# Replacements in a nanobody against gluconate 2-dehydrogenase subunit 3

Our target is bacterial gluconate 2-dehydrogenase subunit 3: MRTVDRSNVALSAEDLDVLAGVLDTLIPPSDDGRFPGAGALGCARQVAENCGRVPGLLELLRSGLRELNHSSVARRGEPFHCLPPDAREQLLAEQSFVFPLVIQAYIAYYQHPAVLEALGLEPRPPHPLGYRMSDPGKEPAPNA

Our starting nanobody, numbered sequentially along its chain, is: EVQLVESGGGLVQAGGSLRLSCVASGIPIRLLALAWYRQPPGNERDWVATIFLKRIEYADSVKGRFTVSRDNAKNTLYLQMNSLEPEDTATYYCWDRVFDIWGQGTLVTVSS

Every structure and binding effect here is computed, and none is measured.

Trial 1. We begin with asparagine in place of the binder's Lys54, which forms a salt bridge with target Asp86 and rests against Glu89. The change greatly increases predicted affinity and becomes our baseline, the best design so far. The binder shifts, and Asn54 hydrogen-bonds to the backbone of target Asp86 and Gln90, while its own backbone bonds to Glu89. A short amide seems to suit this helix better than a long, charged chain.

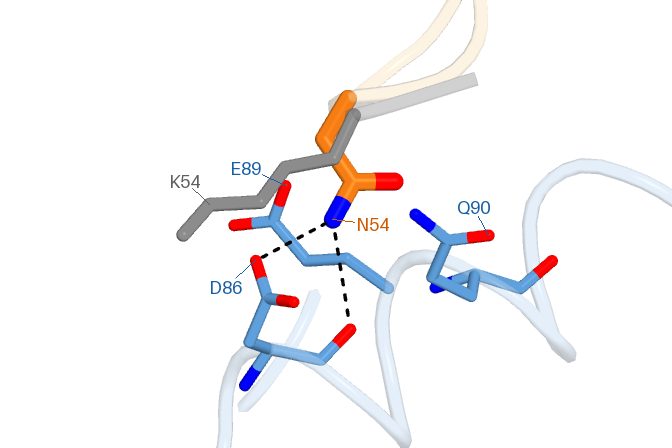
Asparagine (orange) in place of Lys54 (gray), with target Asp86, Glu89 and Gln90 (blue). The close-ups each come from a single predicted structure, whose polar contacts are dashed; the discussion ignores those that don't recur across predictions.

Trial 2. Next come arginine in place of Leu53, which touches target Glu89, Leu92 and Ala93, and serine in place of Asp100, which has no lasting contact. This binder is predicted to be a far weaker hit than the baseline. It cannot be placed reliably on the target. Burying a charge at 53 may be costly, but the two replacements are not tested separately.

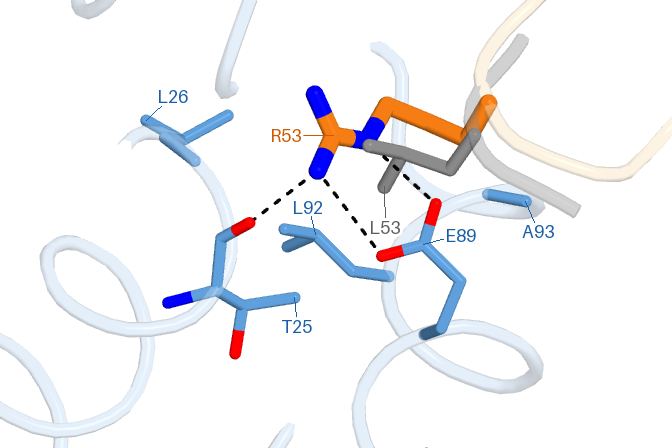
Arginine in place of Leu53, with target Glu89, Leu92 and Ala93.

Trial 3. Now take isoleucine in place of Arg97, which lies against target Phe99. With it included, the binder is expected to fall far short of the baseline. No dependable pose emerges. Perhaps a short, branched side chain cannot cover that ring as arginine does.

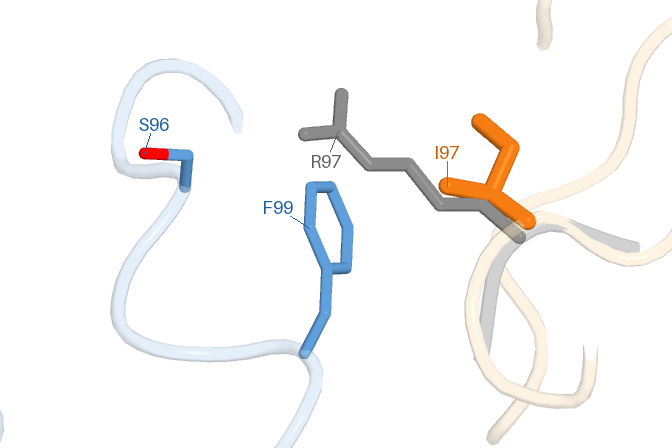
Isoleucine in place of Arg97, overlaid on the earlier pose, with target Ser96 and Phe99.

Trial 4. We have serine in place of Gly26, which grazes target Tyr106, and tryptophan in place of Phe52, which meets target Ala93, Val98 and Phe99. Together they decrease predicted affinity. Ser26 makes a backbone hydrogen bond to Tyr106, and Trp52 also reaches target Leu26 and Val102. But the binder moves, and Asn54 loses its bonds to the target backbone, which may outweigh those gains.

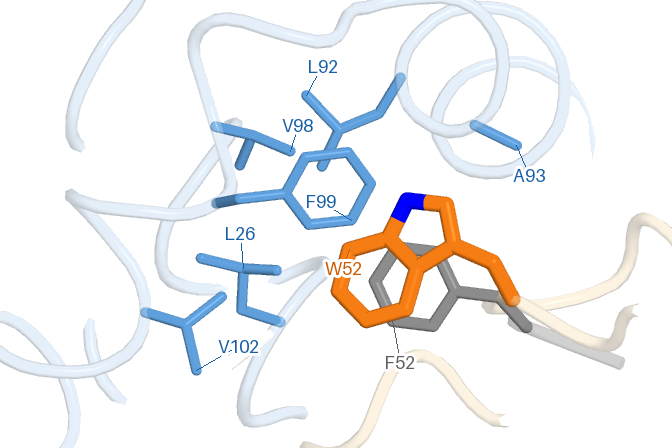
Tryptophan in place of Phe52, with target Leu26, Ala93, Val98, Phe99 and Val102.

Trial 5. Consider phenylalanine in place of Leu31, which nestles among target Leu26, Val102 and Tyr106. The prediction is a weaker hit than the baseline. In a shifted pose, the ring meets target Ile27, Tyr106 and Tyr110, while binder Arg30 loses its links to target Thr25 and Glu89. The ring is probably too bulky for leucine's niche.

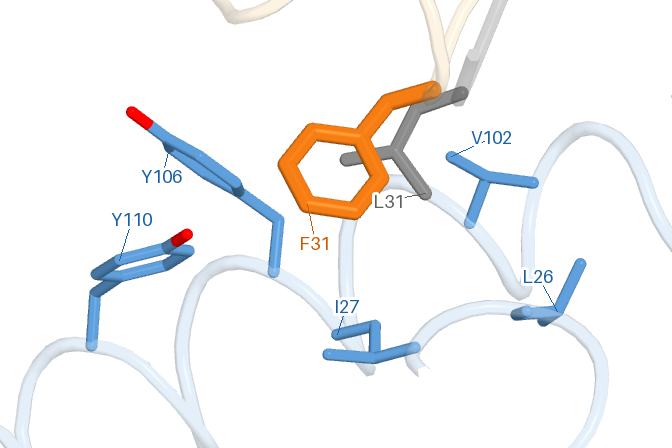
Phenylalanine in place of Leu31, with target Leu26, Ile27, Val102, Tyr106 and Tyr110.

Trial 6. This trial puts tyrosine in place of binder Ile27, which touches target Tyr106, and glycine in place of Leu53, which touches target Glu89, Leu92 and Ala93. With both, the binder is expected to underperform the baseline badly. Its position is uncertain. Losing leucine's nonpolar surface would fit trial 2, though the tyrosine may contribute.

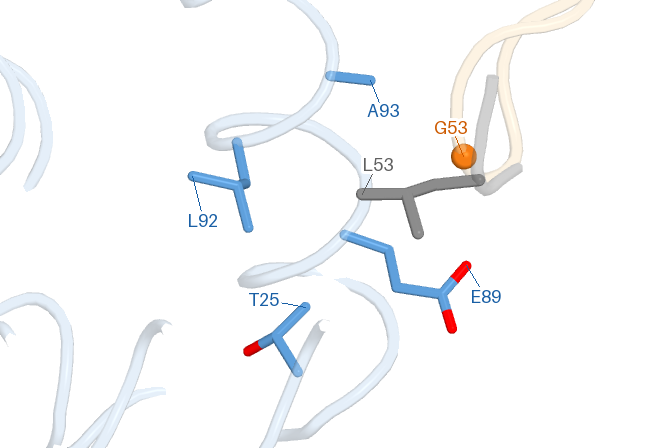
Glycine in place of Leu53, overlaid on the earlier pose, with target Glu89, Leu92 and Ala93.

Trial 7. Next are phenylalanine in place of binder Ile27, beside target Tyr106, and serine in place of Asp100, which lacks a steady partner. The pair increases predicted affinity, and both join Asn54 in the baseline. The pose adjusts, and Phe27 spans target Val102 and Tyr106, while Ser100 finds no regular contact. Broader hydrophobic coverage is a plausible reason, but neither replacement is tested alone.

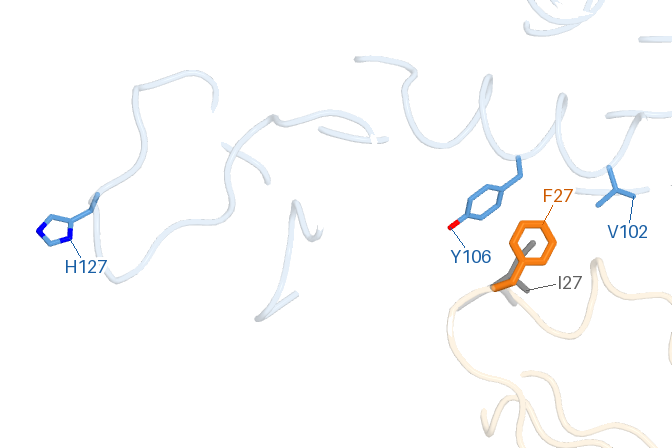
Phenylalanine in place of binder Ile27, with target Val102, Tyr106 and His127.

Trial 8. Now comes lysine in place of Asn54, which hydrogen-bonds with target Asp86, Glu89 and Gln90. This is modelled as a much weaker hit than the baseline. The salt bridge to Asp86 returns, but the hydrogen-bond network disappears. As in trial 1, that network appears to be worth more than the charge pair.

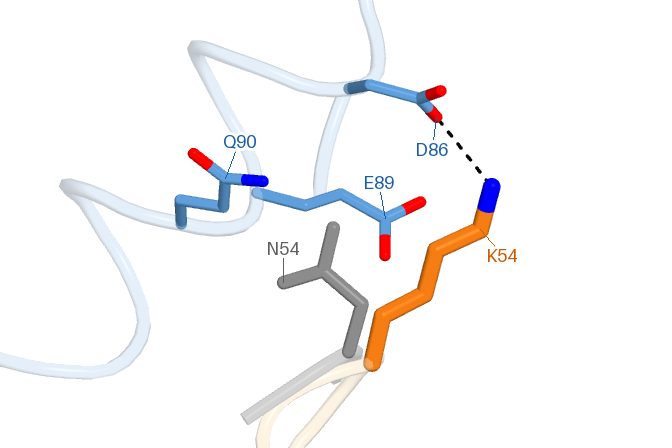
Lysine in place of Asn54, with target Asp86, Glu89 and Gln90.

Trial 9. What about histidine in place of Asn54, with the same hydrogen bonds in play? We expect this binder to underperform the baseline. His54 still touches target Glu89 and Gln90 but bonds to neither, and the shifted binder's Leu31 leaves target Val102. The ring, though polar, probably cannot match the amide's geometry.

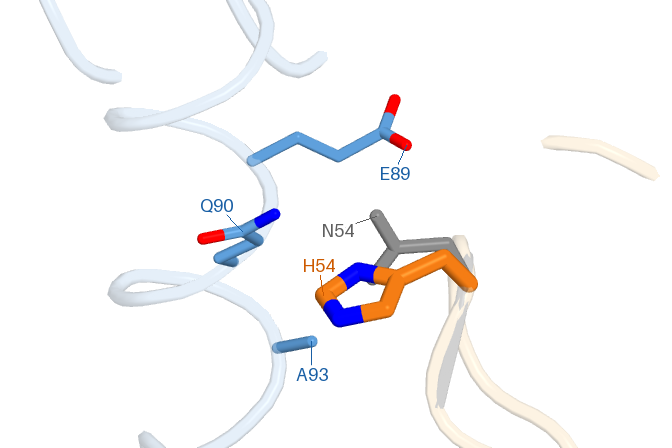
Histidine in place of Asn54, with the old binder overlaid on the new pose, beside target Glu89, Gln90 and Ala93.

Trial 10. We turn to tryptophan in place of Arg97, a neighbour of target Phe99. The change decreases computed affinity. Trp97 keeps that contact, while Asn54 gains a bond to target Glu89 and loses those to the backbone of Asp86 and Gln90. The cost may therefore arise away from the replacement itself.

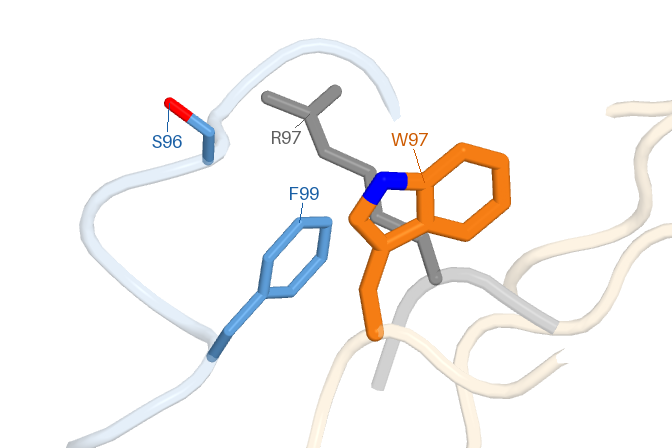
Tryptophan in place of Arg97, with target Ser96 and Phe99.

Trial 11. Take aspartate in place of the binder's own Phe99, which leans on target Ile103. The predicted hit is far weaker than the baseline. Asp99 holds no stable contact, and the interface rearranges: binder Phe27 picks up Ile103, binder Val98 trades it for target Phe99, and Leu31 leaves target Tyr106. A small, charged group likely makes a poor partner for this hydrophobic surface.

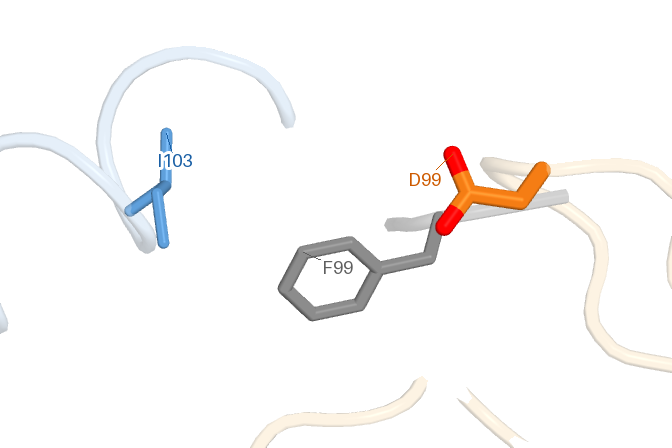
Aspartate in place of binder Phe99, with target Ile103.

Trial 12. We have phenylalanine in place of Arg30 and tryptophan in place of Asn54. Arg30 bonds to the backbone of target Thr25 and Leu26, touches target Pro28 and pairs with Glu89, while Asn54 holds its hydrogen-bond network. With both replacements, the binder is expected to trail the baseline by a wide margin. There is no trustworthy pose to inspect, but removing both polar anchors is a likely cause.

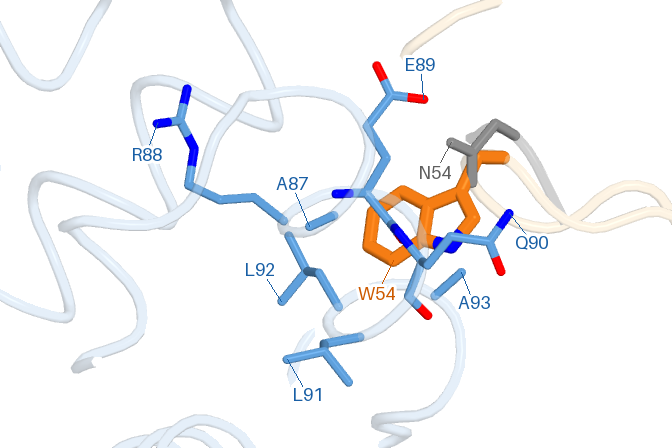
Tryptophan in place of Asn54, overlaid on the earlier pose, with target Ala87 through Ala93.

Trial 13. Next come isoleucine in place of Phe27, which covers target Val102 and Tyr106, and isoleucine in place of Ala33, which meets target Phe99. Predicted affinity drops sharply. Binder Ile27 keeps only Tyr106, Ile33 still meets Phe99, and binder Val98 loses target Ile103 as the pose moves. Less coverage at 27, crowding at 33, or both could be responsible.

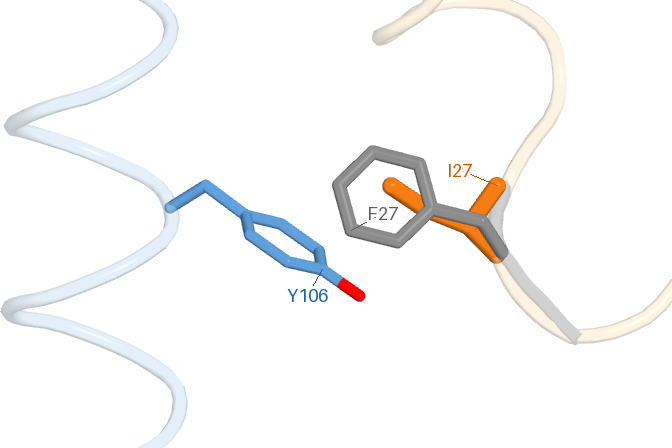
Isoleucine in place of Phe27, with the old binder overlaid on the new pose, beside target Tyr106.

Trial 14. Consider glycine in place of Arg30, the partner of target Thr25, Leu26, Pro28 and Glu89. This is computed to be a weaker hit than the baseline. Gly30 keeps none of those contacts, presumably because it has no side chain to bridge the target's loop and helix.

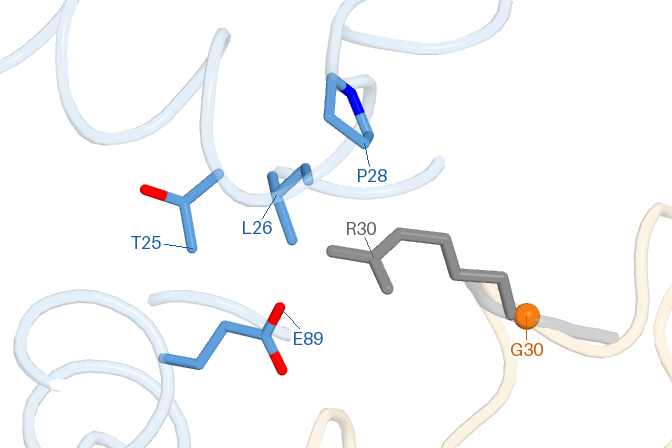
Glycine in place of Arg30, with target Thr25, Leu26, Pro28 and Glu89.

Trial 15. Now take tyrosine in place of Phe52, which sits against target Ala93, Val98 and Phe99. With tyrosine included, the binder is expected to lag behind the baseline. The pose shifts, yet the ring keeps the same partners, so the contacts do not explain the result. The hydroxyl may be unwelcome in such nonpolar surroundings.

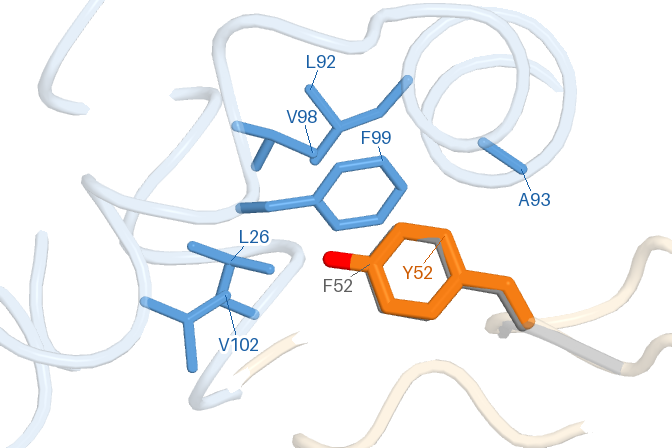
Tyrosine in place of Phe52, with the old binder overlaid on the new pose, beside target Ala93, Val98 and Phe99.

Trial 16. This trial combines isoleucine in place of Phe27, on target Val102 and Tyr106, with arginine in place of Asn54, bonded to target Asp86, Glu89 and Gln90. The pair greatly decreases modelled affinity. Arg54 forms salt bridges with Asp86 and Glu89 but lacks asparagine's network. In the shifted binder, Ile27 misses Val102 and Leu31 leaves Tyr106, although the Gly26 backbone now bonds to that tyrosine. Charge pairing again seems a poor substitute, though position 27 may share the blame.

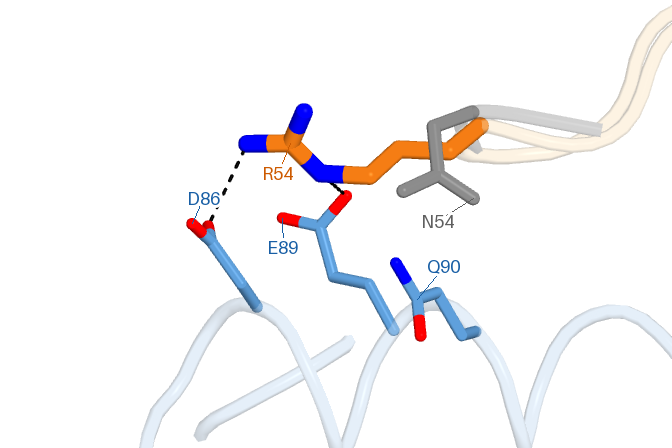
Arginine in place of Asn54, with the old binder overlaid on the new pose, beside target Asp86, Glu89 and Gln90.

Trial 17. Isoleucine in place of Arg97, next to target Phe99, now appears on the baseline carrying Phe27 and Ser100. The prediction is a far weaker hit. As in trial 3, no reliable arrangement emerges, suggesting that the newer replacements cannot compensate.

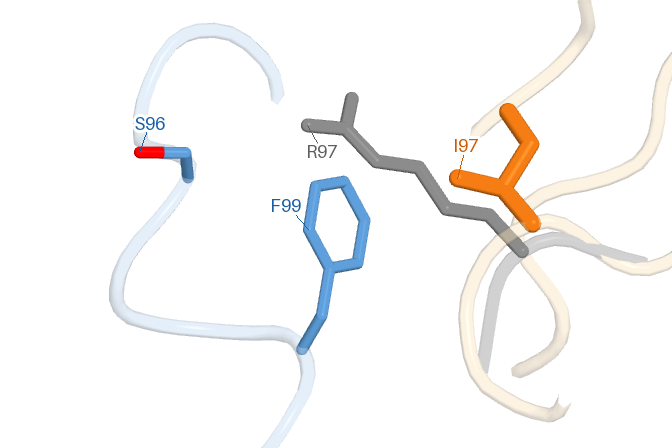
Isoleucine in place of Arg97, overlaid on the earlier pose, with target Ser96 and Phe99.

Trial 18. Consider proline in place of Arg97, at that same contact with target Phe99. With it, the binder is expected to fall well below the baseline. Its placement is unresolved. Like isoleucine, proline lacks the reach and flat surface of arginine or tryptophan, which may matter here, and it could also distort the loop.

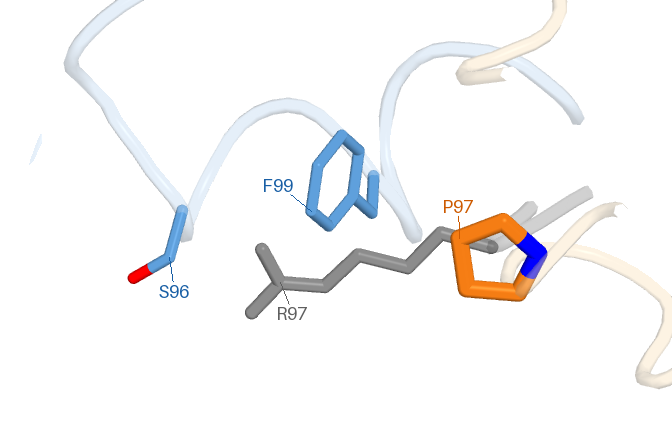
Proline in place of Arg97, with target Ser96 and Phe99.

The best design overall is therefore that of trial 7, carrying Phe27, Asn54 and Ser100. It is predicted to bind far better than the start, with a confidently modelled interface.

Its sequence is: EVQLVESGGGLVQAGGSLRLSCVASGFPIRLLALAWYRQPPGNERDWVATIFLNRIEYADSVKGRFTVSRDNAKNTLYLQMNSLEPEDTATYYCWDRVFSIWGQGTLVTVSS

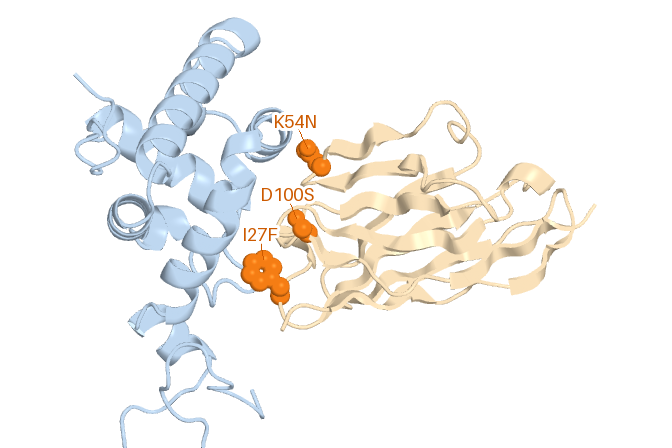
The whole final complex, with the target pale blue, the binder pale orange and the side chains that differ from the start as orange spheres.

So what does this target want? At target Asp86, Glu89 and Gln90, the predictions favor a compact, hydrogen-bonding asparagine at binder position 54. They favor arginine at 30, linking the target's backbone to Glu89, and at 97, lying against target Phe99.

Elsewhere, the favored design is mostly hydrophobic at the interface. Its Phe27 and Leu31 cover target Val102 and Tyr106, its Ala33, Phe52 and Leu53 line the surface around target Ala93 and Phe99, and its own Phe99 meets target Ile103. The evidence for 27, 33 and 53 comes only from paired replacements.

The predictions disfavor long positive chains or rings at 54, short side chains at 97, glycine at 30, a bulky ring at 31, a hydroxyl at 52 and a negative charge at 99. Added contacts seem to help little when they disturb the hydrogen bonds already in place.